Q: The site on this target, a bacterial DUF4145 domain-containing protein, has a lone tryptophan on a mostly helical surface. The binder is an 83-residue minibinder.

Target sequence: MALHDTLQLQRCPHCSIDKPHLMAVSAQFGTIDDTKTNRRDWRVYVCQRCGGPVLAGGMPGYGICEIYPNSQTVNDILPLRVREYLKQAIDSTFAPSGATILCASAVDAMLKEKGYKEGSLYKRIETAVKDSIITPDMAKWAHQVRIGANDERHSDEDAALPTIDDAKQAIEFTKTLAELLFVLPSKVSKGLDASSVAKA

Starting binder sequence: NNDPELKFYEYRLRVYQSYRSQVRQAIRSTEARLRRLKRDGGDPGAIAKVAQVLQFLREIEAELDQKIRSAGEFIARRRRRNQ

Predicted complex (target, then binder):
Amino acid sequence: MALHDTLQLQRCPHCSIDKPHLMAVSAQFGTIDDTKTNRRDWRVYVCQRCGGPVLAGGMPGYGICEIYPNSQTVNDILPLRVREYLKQAIDSTFAPSGATILCASAVDAMLKEKGYKEGSLYKRIETAVKDSIITPDMAKWAHQVRIGANDERHSDEDAALPTIDDAKQAIEFTKTLAELLFVLPSKVSKGLDASSVAKA
Amino acid sequence: NNDPELKFYEYRLRVYQSYRSQVRQAIRSTEARLRRLKRDGGDPGAIAKVAQVLQFLREIEAELDQKIRSAGEFIARRRRRNQ
């Protein structure tokens, strides 16, 4: 969609008000990168409640794909500690080492919420696999996050520093794990339970 | 495994499809109940409640359909790149 006079967001990235009134304060403007192939259109909006400016951008003729400051939300269904670590990781992509550590903390909190409270994160992941809470493939990704976080905490000279792309990948995995363990089961269970009650 | 990310997406696809099957079964059952209530002159409140459940289930199905399409597109693209 084009960059309209208003911007639809679920939450203001400045004041956190739900469904903020974001009014354009600039004309739409275009940019192009140095290869002359990556064009984007932009517009600046202001939250009518707090006065915070929000930059929205997207490809010409397509929808908005970039919002600054970041307005990514974390699902309210998630347990409190999982939500907090994941939100901090999302907000910390410019600090990839920190984001990786926060992703590991989020994964650990997820497993603790599922009852895996003993031992190290390594042991919790392995026990969750044995109980079929996560698959072996999910565990490989969880261990990649664990190993990356351990390297950053210990300042391991032999380990390469994570890139921004590495952090984004860890965040995407962590968000997906949270979805599969908590969000999707909750939504489906509520729907199926509601269907069963209606039959009664 | 030579592409763990691809295998993770393949697993995600299977999970979404499994849930979609369960949701679709509940949709069919709920649609049948709604038809019976309307045919038999059922209580308007009961009809409205069953209709709300049906709408909720269809919203879940639509979300799963979108996730299935998105995962399928990623898998197809990644398999072409790996060949």

How do the two fit together?

A: The binder's first helix runs from the target's Trp141, past Leu180 and Leu184, to Lys199. Its second helix meets the target between Glu179 and Ser195. Every structure and outcome here is a computed view of the interface, with no laboratory measurement behind it. Each round is compared with the baseline, the best design so far.

Q: What does phenylalanine do in place of the binder's Pro4, which only grazes the target's Trp141?

A: The ranking hardly moves, so proline stays. The ring rests against the target's Lys140 and binder Tyr9 gains a hydrogen bond to target Glu172, but binder Glu5 leaves Trp141. These changes may cancel out.

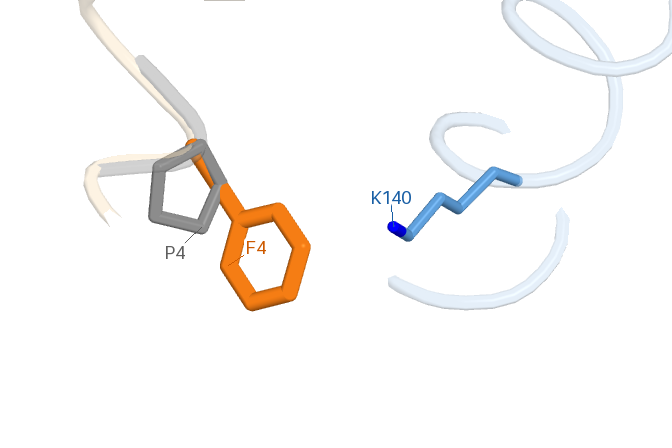
Phenylalanine (orange) in place of Pro4 (gray), with the old binder laid onto the new pose and target Lys140 in blue. Each close-up shows one of several predicted models, with close polar atoms joined by dashes; the text counts only contacts that most of the models share.

Q: What about glutamine in place of Tyr9, together with lysine in place of Leu57? The tyrosine brushes the target's Glu172, and the leucine lies against its Gly191.

A: The pair ranks far lower and is dropped. The calculation cannot place the binder reliably, so there are no new contacts to read, and this round alone cannot say which mutation is responsible.

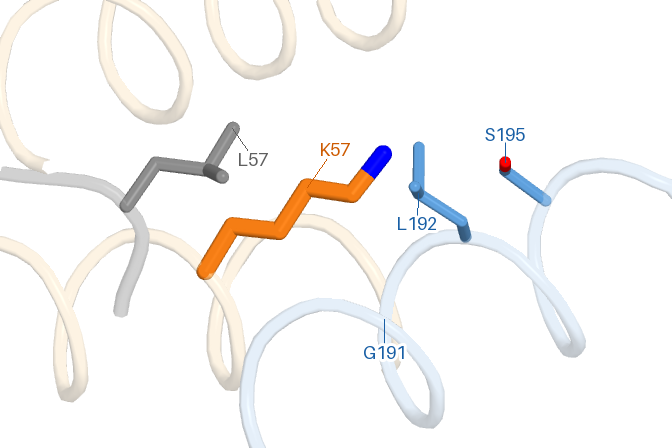
Lysine in place of Leu57, with target Gly191, Leu192 and Ser195.

Q: In the binder's second helix, Glu63 forms a salt bridge with the target's Lys187. How does tryptophan fare in its place?

A: It is strongly disfavored by the calculation, and glutamate stays. No dependable pose emerges. Giving up a charge pair for a bulky, neutral ring is a plausible cause.

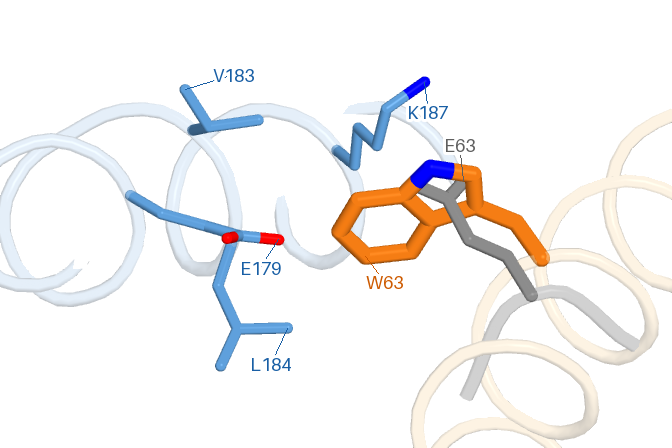
Tryptophan in place of Glu63, with target Glu179, Val183, Leu184 and Lys187.

Q: And leucine in place of Pro4, at the edge of the target's Trp141?

A: That is predicted to boost binding, and Leu4 joins the baseline. It nestles against the target's Asp137, Lys140 and Trp141. In this setting, a flexible, branched side chain may fit the patch better than compact proline or a flat phenylalanine ring.

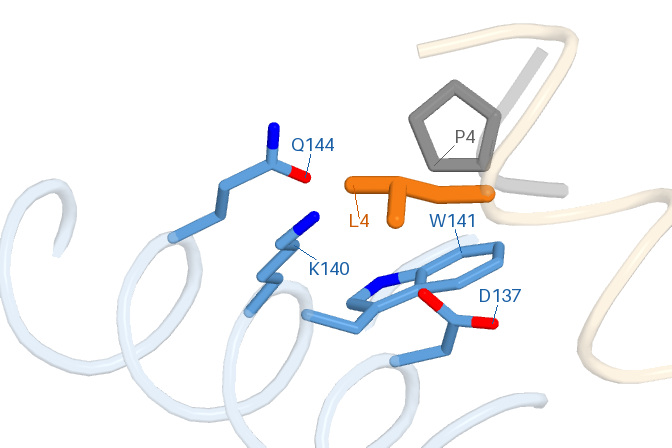
Leucine in place of Pro4, with target Asp137, Lys140, Trp141 and Gln144.

Q: Farther along the binder's first helix, Ala26 just reaches the target's Leu192 and Ser195. What happens with isoleucine in its place?

A: Predicted affinity is much lower, so alanine remains. Without a trustworthy pose the reason is a guess, but there may be too little room between the helices for isoleucine.

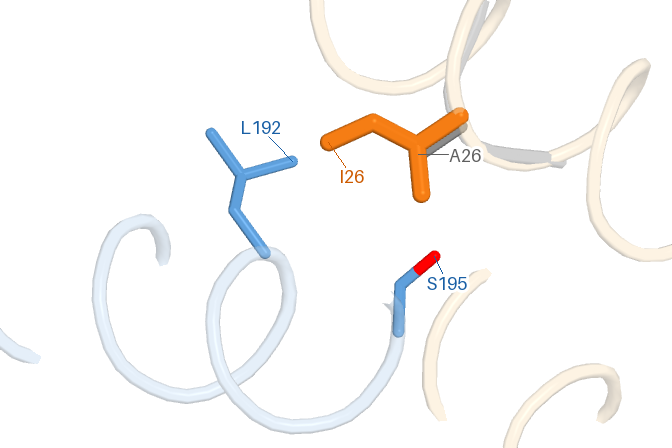
Isoleucine in place of Ala26, laid onto the earlier design's pose, with target Leu192 and Ser195.

Q: Suppose proline goes in place of Arg12, which leans on the target's Thr176?

A: The design ranks lower and is set aside. Proline touches the target's Thr176 and Leu180, and binder Tyr19 picks up target Pro185, while binder Tyr16 loses its packing against target Glu179. Proline lacks the backbone hydrogen that helical bonding needs, so it probably strains the first helix.

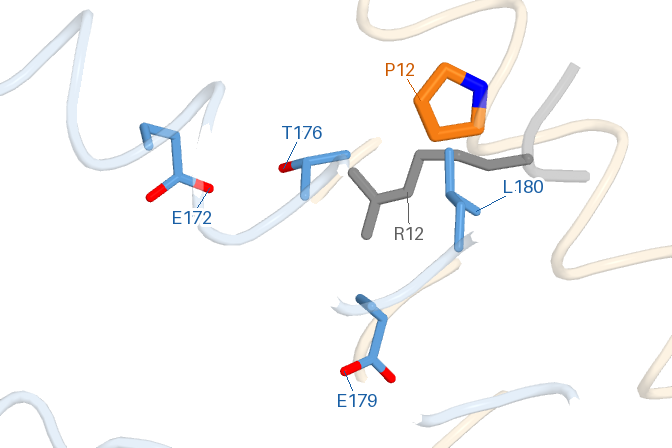
Proline in place of Arg12, with target Glu172, Thr176, Glu179 and Leu180.

Q: How about glutamine in place of Ala26, beside the target's Leu192 and Ser195?

A: It is predicted to diminish binding sharply and is not kept. The binder's placement is again uncertain. Glutamine is polar and isoleucine is nonpolar, so size looks like the shared problem.

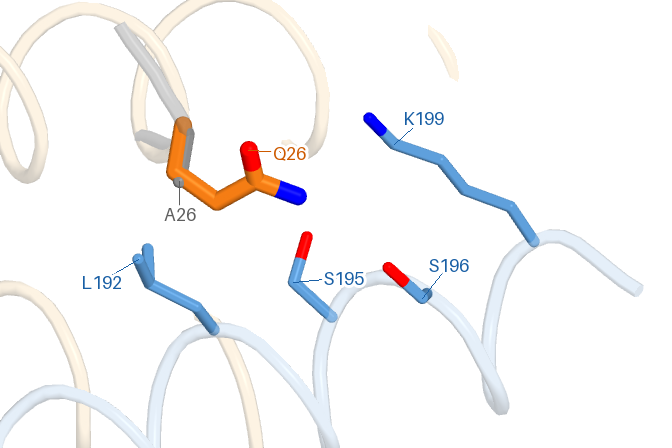
Glutamine in place of Ala26, laid onto the earlier design's pose, with target Leu192, Ser195, Ser196 and Lys199.

Q: And arginine in place of that same lightly touching Ala26?

A: This also ranks far lower, leaving alanine in the baseline. Arginine lies against the target's Leu192 and Ser195, hydrogen bonding to the serine and to the leucine's backbone, and binder Tyr19 gains target Pro185. These added contacts don't explain the result, though all three replacements suggest that the position needs a small residue.

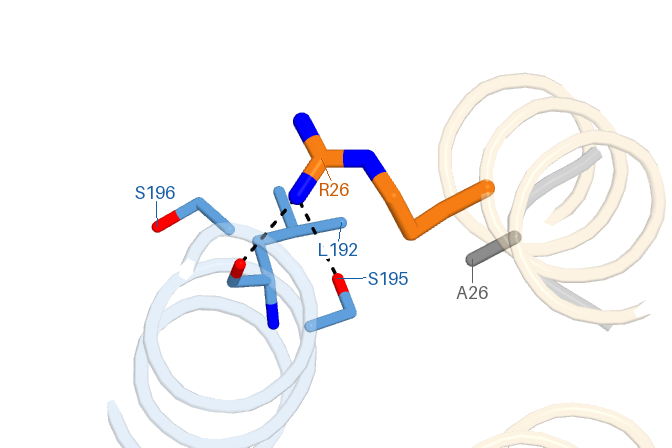
Arginine in place of Ala26, with target Leu192, Ser195 and Ser196.

Q: What does lysine in place of Leu57 do by itself, where leucine covers the target's Gly191?

A: The calculation heavily disfavors it, and leucine stays. No reliable pose results. Glycine has no side chain, so leucine probably fills the space above it, where a charge would be costly to bury. This mutation could account for the earlier pair's result, and the effect of glutamine at binder position 9 remains unknown.

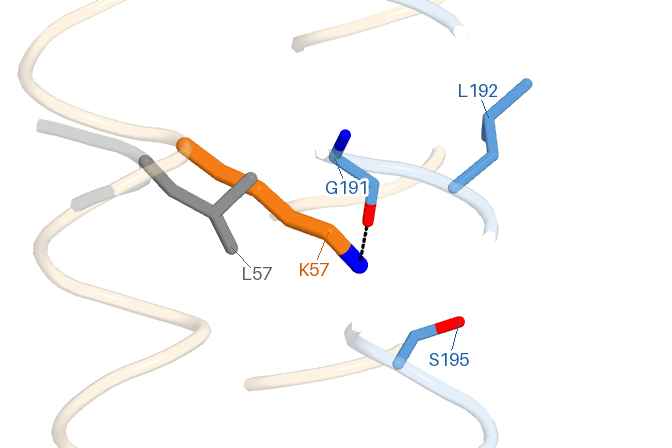
Lysine alone in place of Leu57, with target Gly191, Leu192 and Ser195.

Q: The binder's Arg33 hydrogen bonds to the backbone of the target's Ala198 and rests on its Lys199. What comes of histidine in its place?

A: Predicted affinity is higher, and His33 is carried forward. It makes the same contacts, so they don't explain the gain. Perhaps a shorter side chain gives up less freedom in forming that hydrogen bond.

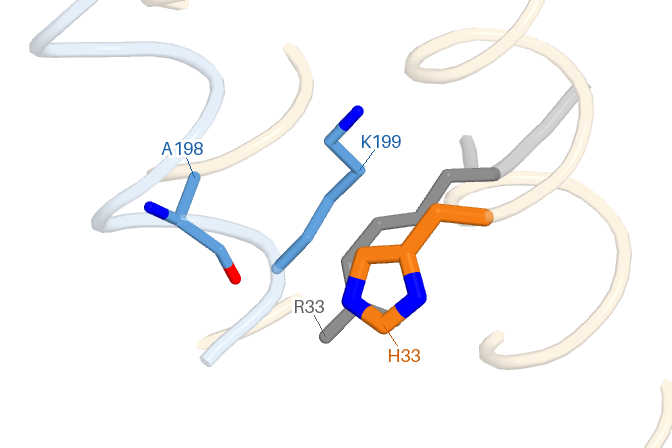
Histidine in place of Arg33, with target Ala198 and Lys199.

Q: Ala46, in the binder's second helix, has no lasting contact with the target. What about lysine in its place?

A: The two rank about level, and the baseline is unchanged. Lysine reaches the backbone of the target's Ala200, but a hydrogen bond to the very end of a chain, which is probably mobile, may be worth little.

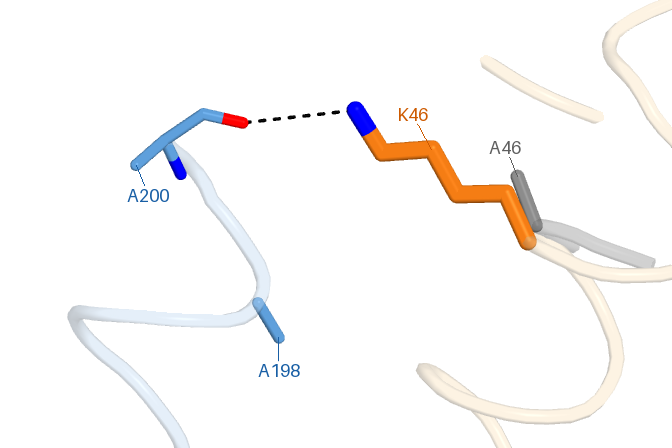
Lysine in place of Ala46, with target Ala198 and Ala200.

Q: How does tyrosine do in place of Lys67, the salt bridge partner of the target's Glu179?

A: It is predicted to diminish binding, so lysine is retained. Tyrosine finds no stable partner, and binder Tyr16 loses its hydrogen bond to Glu179. The binder's Leu4 and Phe8 also lose the target's Asp137 and Leu180, respectively. The charge pair may help hold both helices in position.

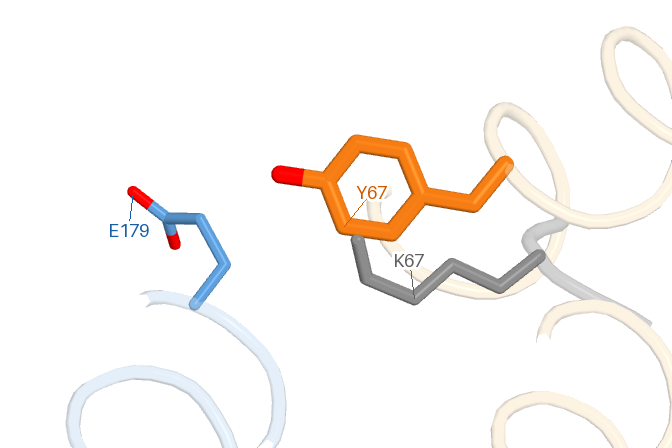
Tyrosine in place of Lys67, with target Glu179.

Q: What if methionine goes in place of His33, which bonds to the target's Ala198 backbone and touches its Lys199?

A: That ranks much lower, and histidine stays. Methionine touches both target residues but makes no hydrogen bond. Arginine and histidine can each donate one, which suggests that the bond matters here.

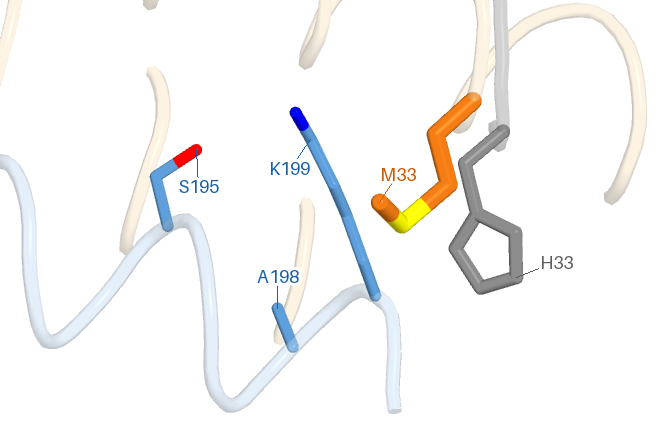
Methionine in place of His33, with target Ser195, Ala198 and Lys199.

Q: Next come methionine in place of Phe8 and histidine in place of Tyr11. Phe8 contacts the target's Met138, Trp141, Phe173, Thr176 and Leu180, while Tyr11 contacts its Thr135, Met138 and Leu180. How does this round go?

A: The pair is favored by the calculation, and both enter the baseline. Met8 sits against the target's Trp141, Glu172, Phe173 and Thr176, and His11 against its Thr135 and Trp141. Binder Leu4 trades target Asp137 for Gln144 and Phe173, while binder Leu64 loses target Leu184. Slimmer side chains may let the helix settle around the tryptophan, but neither mutation can be credited separately.

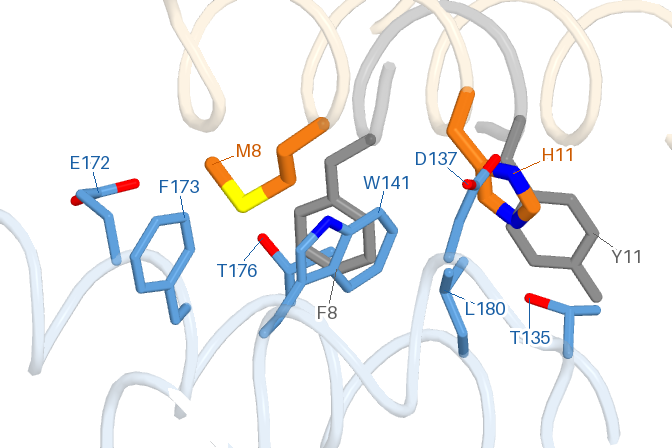
Methionine in place of Phe8 and histidine in place of Tyr11, with target residues including Thr135, Trp141, Phe173 and Thr176.

Q: The binder's Leu4 now touches the target's Lys140, Trp141, Gln144 and Phe173. What happens with proline back in its place?

A: Predicted affinity is about the same, and the baseline keeps leucine. Proline only skims Gln144 and Phe173. Binder Tyr9 loses its hydrogen bond to target Glu172, and binder Arg12 loses its polar links to target Glu172 and Thr176. These losses don't explain a tie. Leucine's earlier advantage may depend on which residues occupy binder positions 8 and 11.

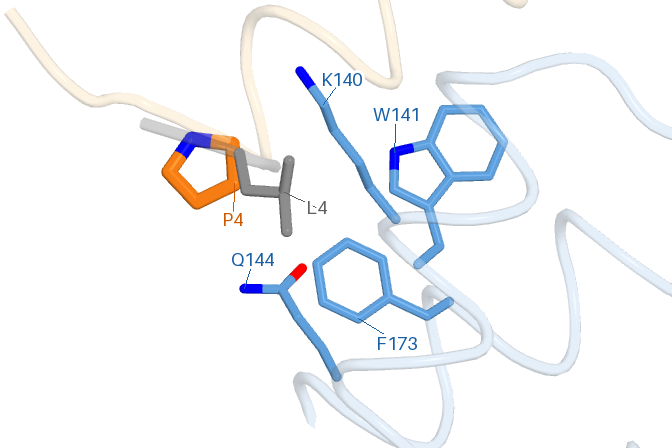
Proline in place of Leu4, with target Lys140, Trp141, Gln144 and Phe173.

Q: And asparagine in place of Arg12, which has a salt bridge to the target's Glu172 and both touches and hydrogen bonds to its Thr176?

A: The calculation has no clear preference, so arginine remains. Asparagine makes only glancing contact with the target's Trp141, Thr176 and Leu180. Binder His11 may compensate, gaining a hydrogen bond to target Thr135 and contact with Asp137 and Met138. This fits the idea that proline's cost here comes from helix strain.

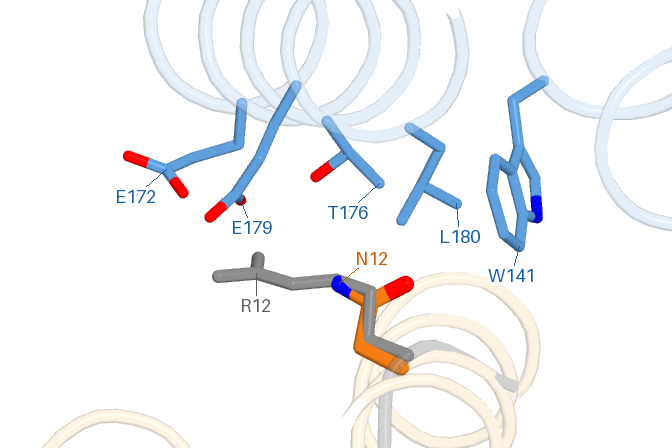
Asparagine in place of Arg12, with target Trp141, Glu172, Thr176, Glu179 and Leu180.

Q: The binder's Tyr19 lies on the target's Leu184 and Val188. What does tryptophan do in its place?

A: It ranks far lower, and tyrosine stays. Tryptophan keeps both contacts and adds the target's Pro185, while binder Lys67 gains target Leu184. The contacts offer no clear explanation, though the larger ring may sit awkwardly in the middle of the interface.

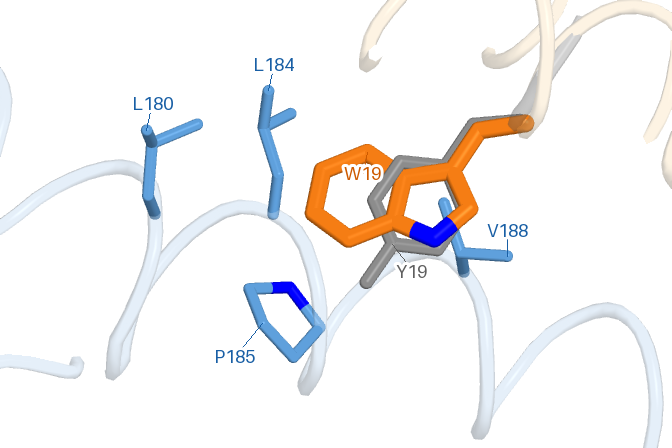
Tryptophan in place of Tyr19, with target Leu180, Leu184, Pro185 and Val188.

Q: Which design comes out best overall?

A: The one with leucine in place of Pro4, methionine in place of Phe8, histidine in place of Tyr11 and histidine in place of Arg33. It ranks far higher than the start, and its interface is predicted with confidence.

Final binder sequence: NNDLELKMYEHRLRVYQSYRSQVRQAIRSTEAHLRRLKRDGGDPGAIAKVAQVLQFLREIEAELDQKIRSAGEFIARRRRRNQ

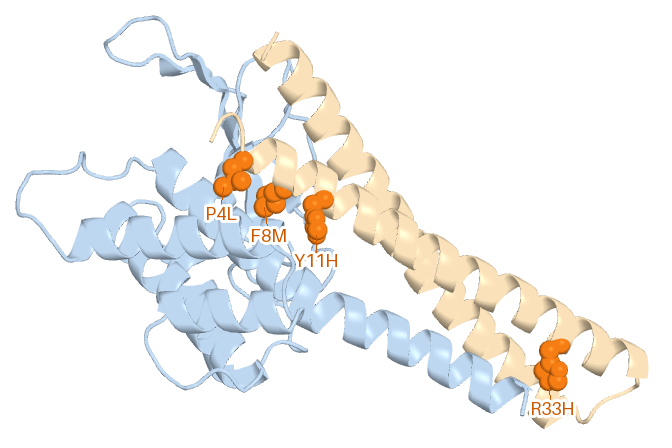
The whole final complex, with the target pale blue, the binder pale orange and the side chains that differ from the start as orange spheres.

Q: So what does this target want from a binder?

A: Around the target's Trp141 and Phe173, the predictions favor the binder's Met8 and His11 as a pair. With those present, binder position 4 accepts leucine or proline, and position 12 accepts arginine or asparagine.

In the middle, the binder's Val15, Tyr16, Tyr19 and Val23 cover the target's nonpolar Leu180, Leu184 and Val188, though only Tyr19 is tested by mutation. Alongside them, the predictions favor complementary charges, with binder Glu63 facing target Lys187 and binder Lys67 facing target Glu179. Toward the far end, they favor nonpolar Leu57 over the target's Gly191, small Ala26 beside its Leu192 and Ser195, and a hydrogen bond donor at position 33, preferably histidine, for its Ala198 backbone.

They disfavor enlarging the binder's Ala26 or Tyr19, putting lysine at position 57 or proline at position 12, removing the donor at position 33, and trading either Glu63 or Lys67 for an aromatic ring.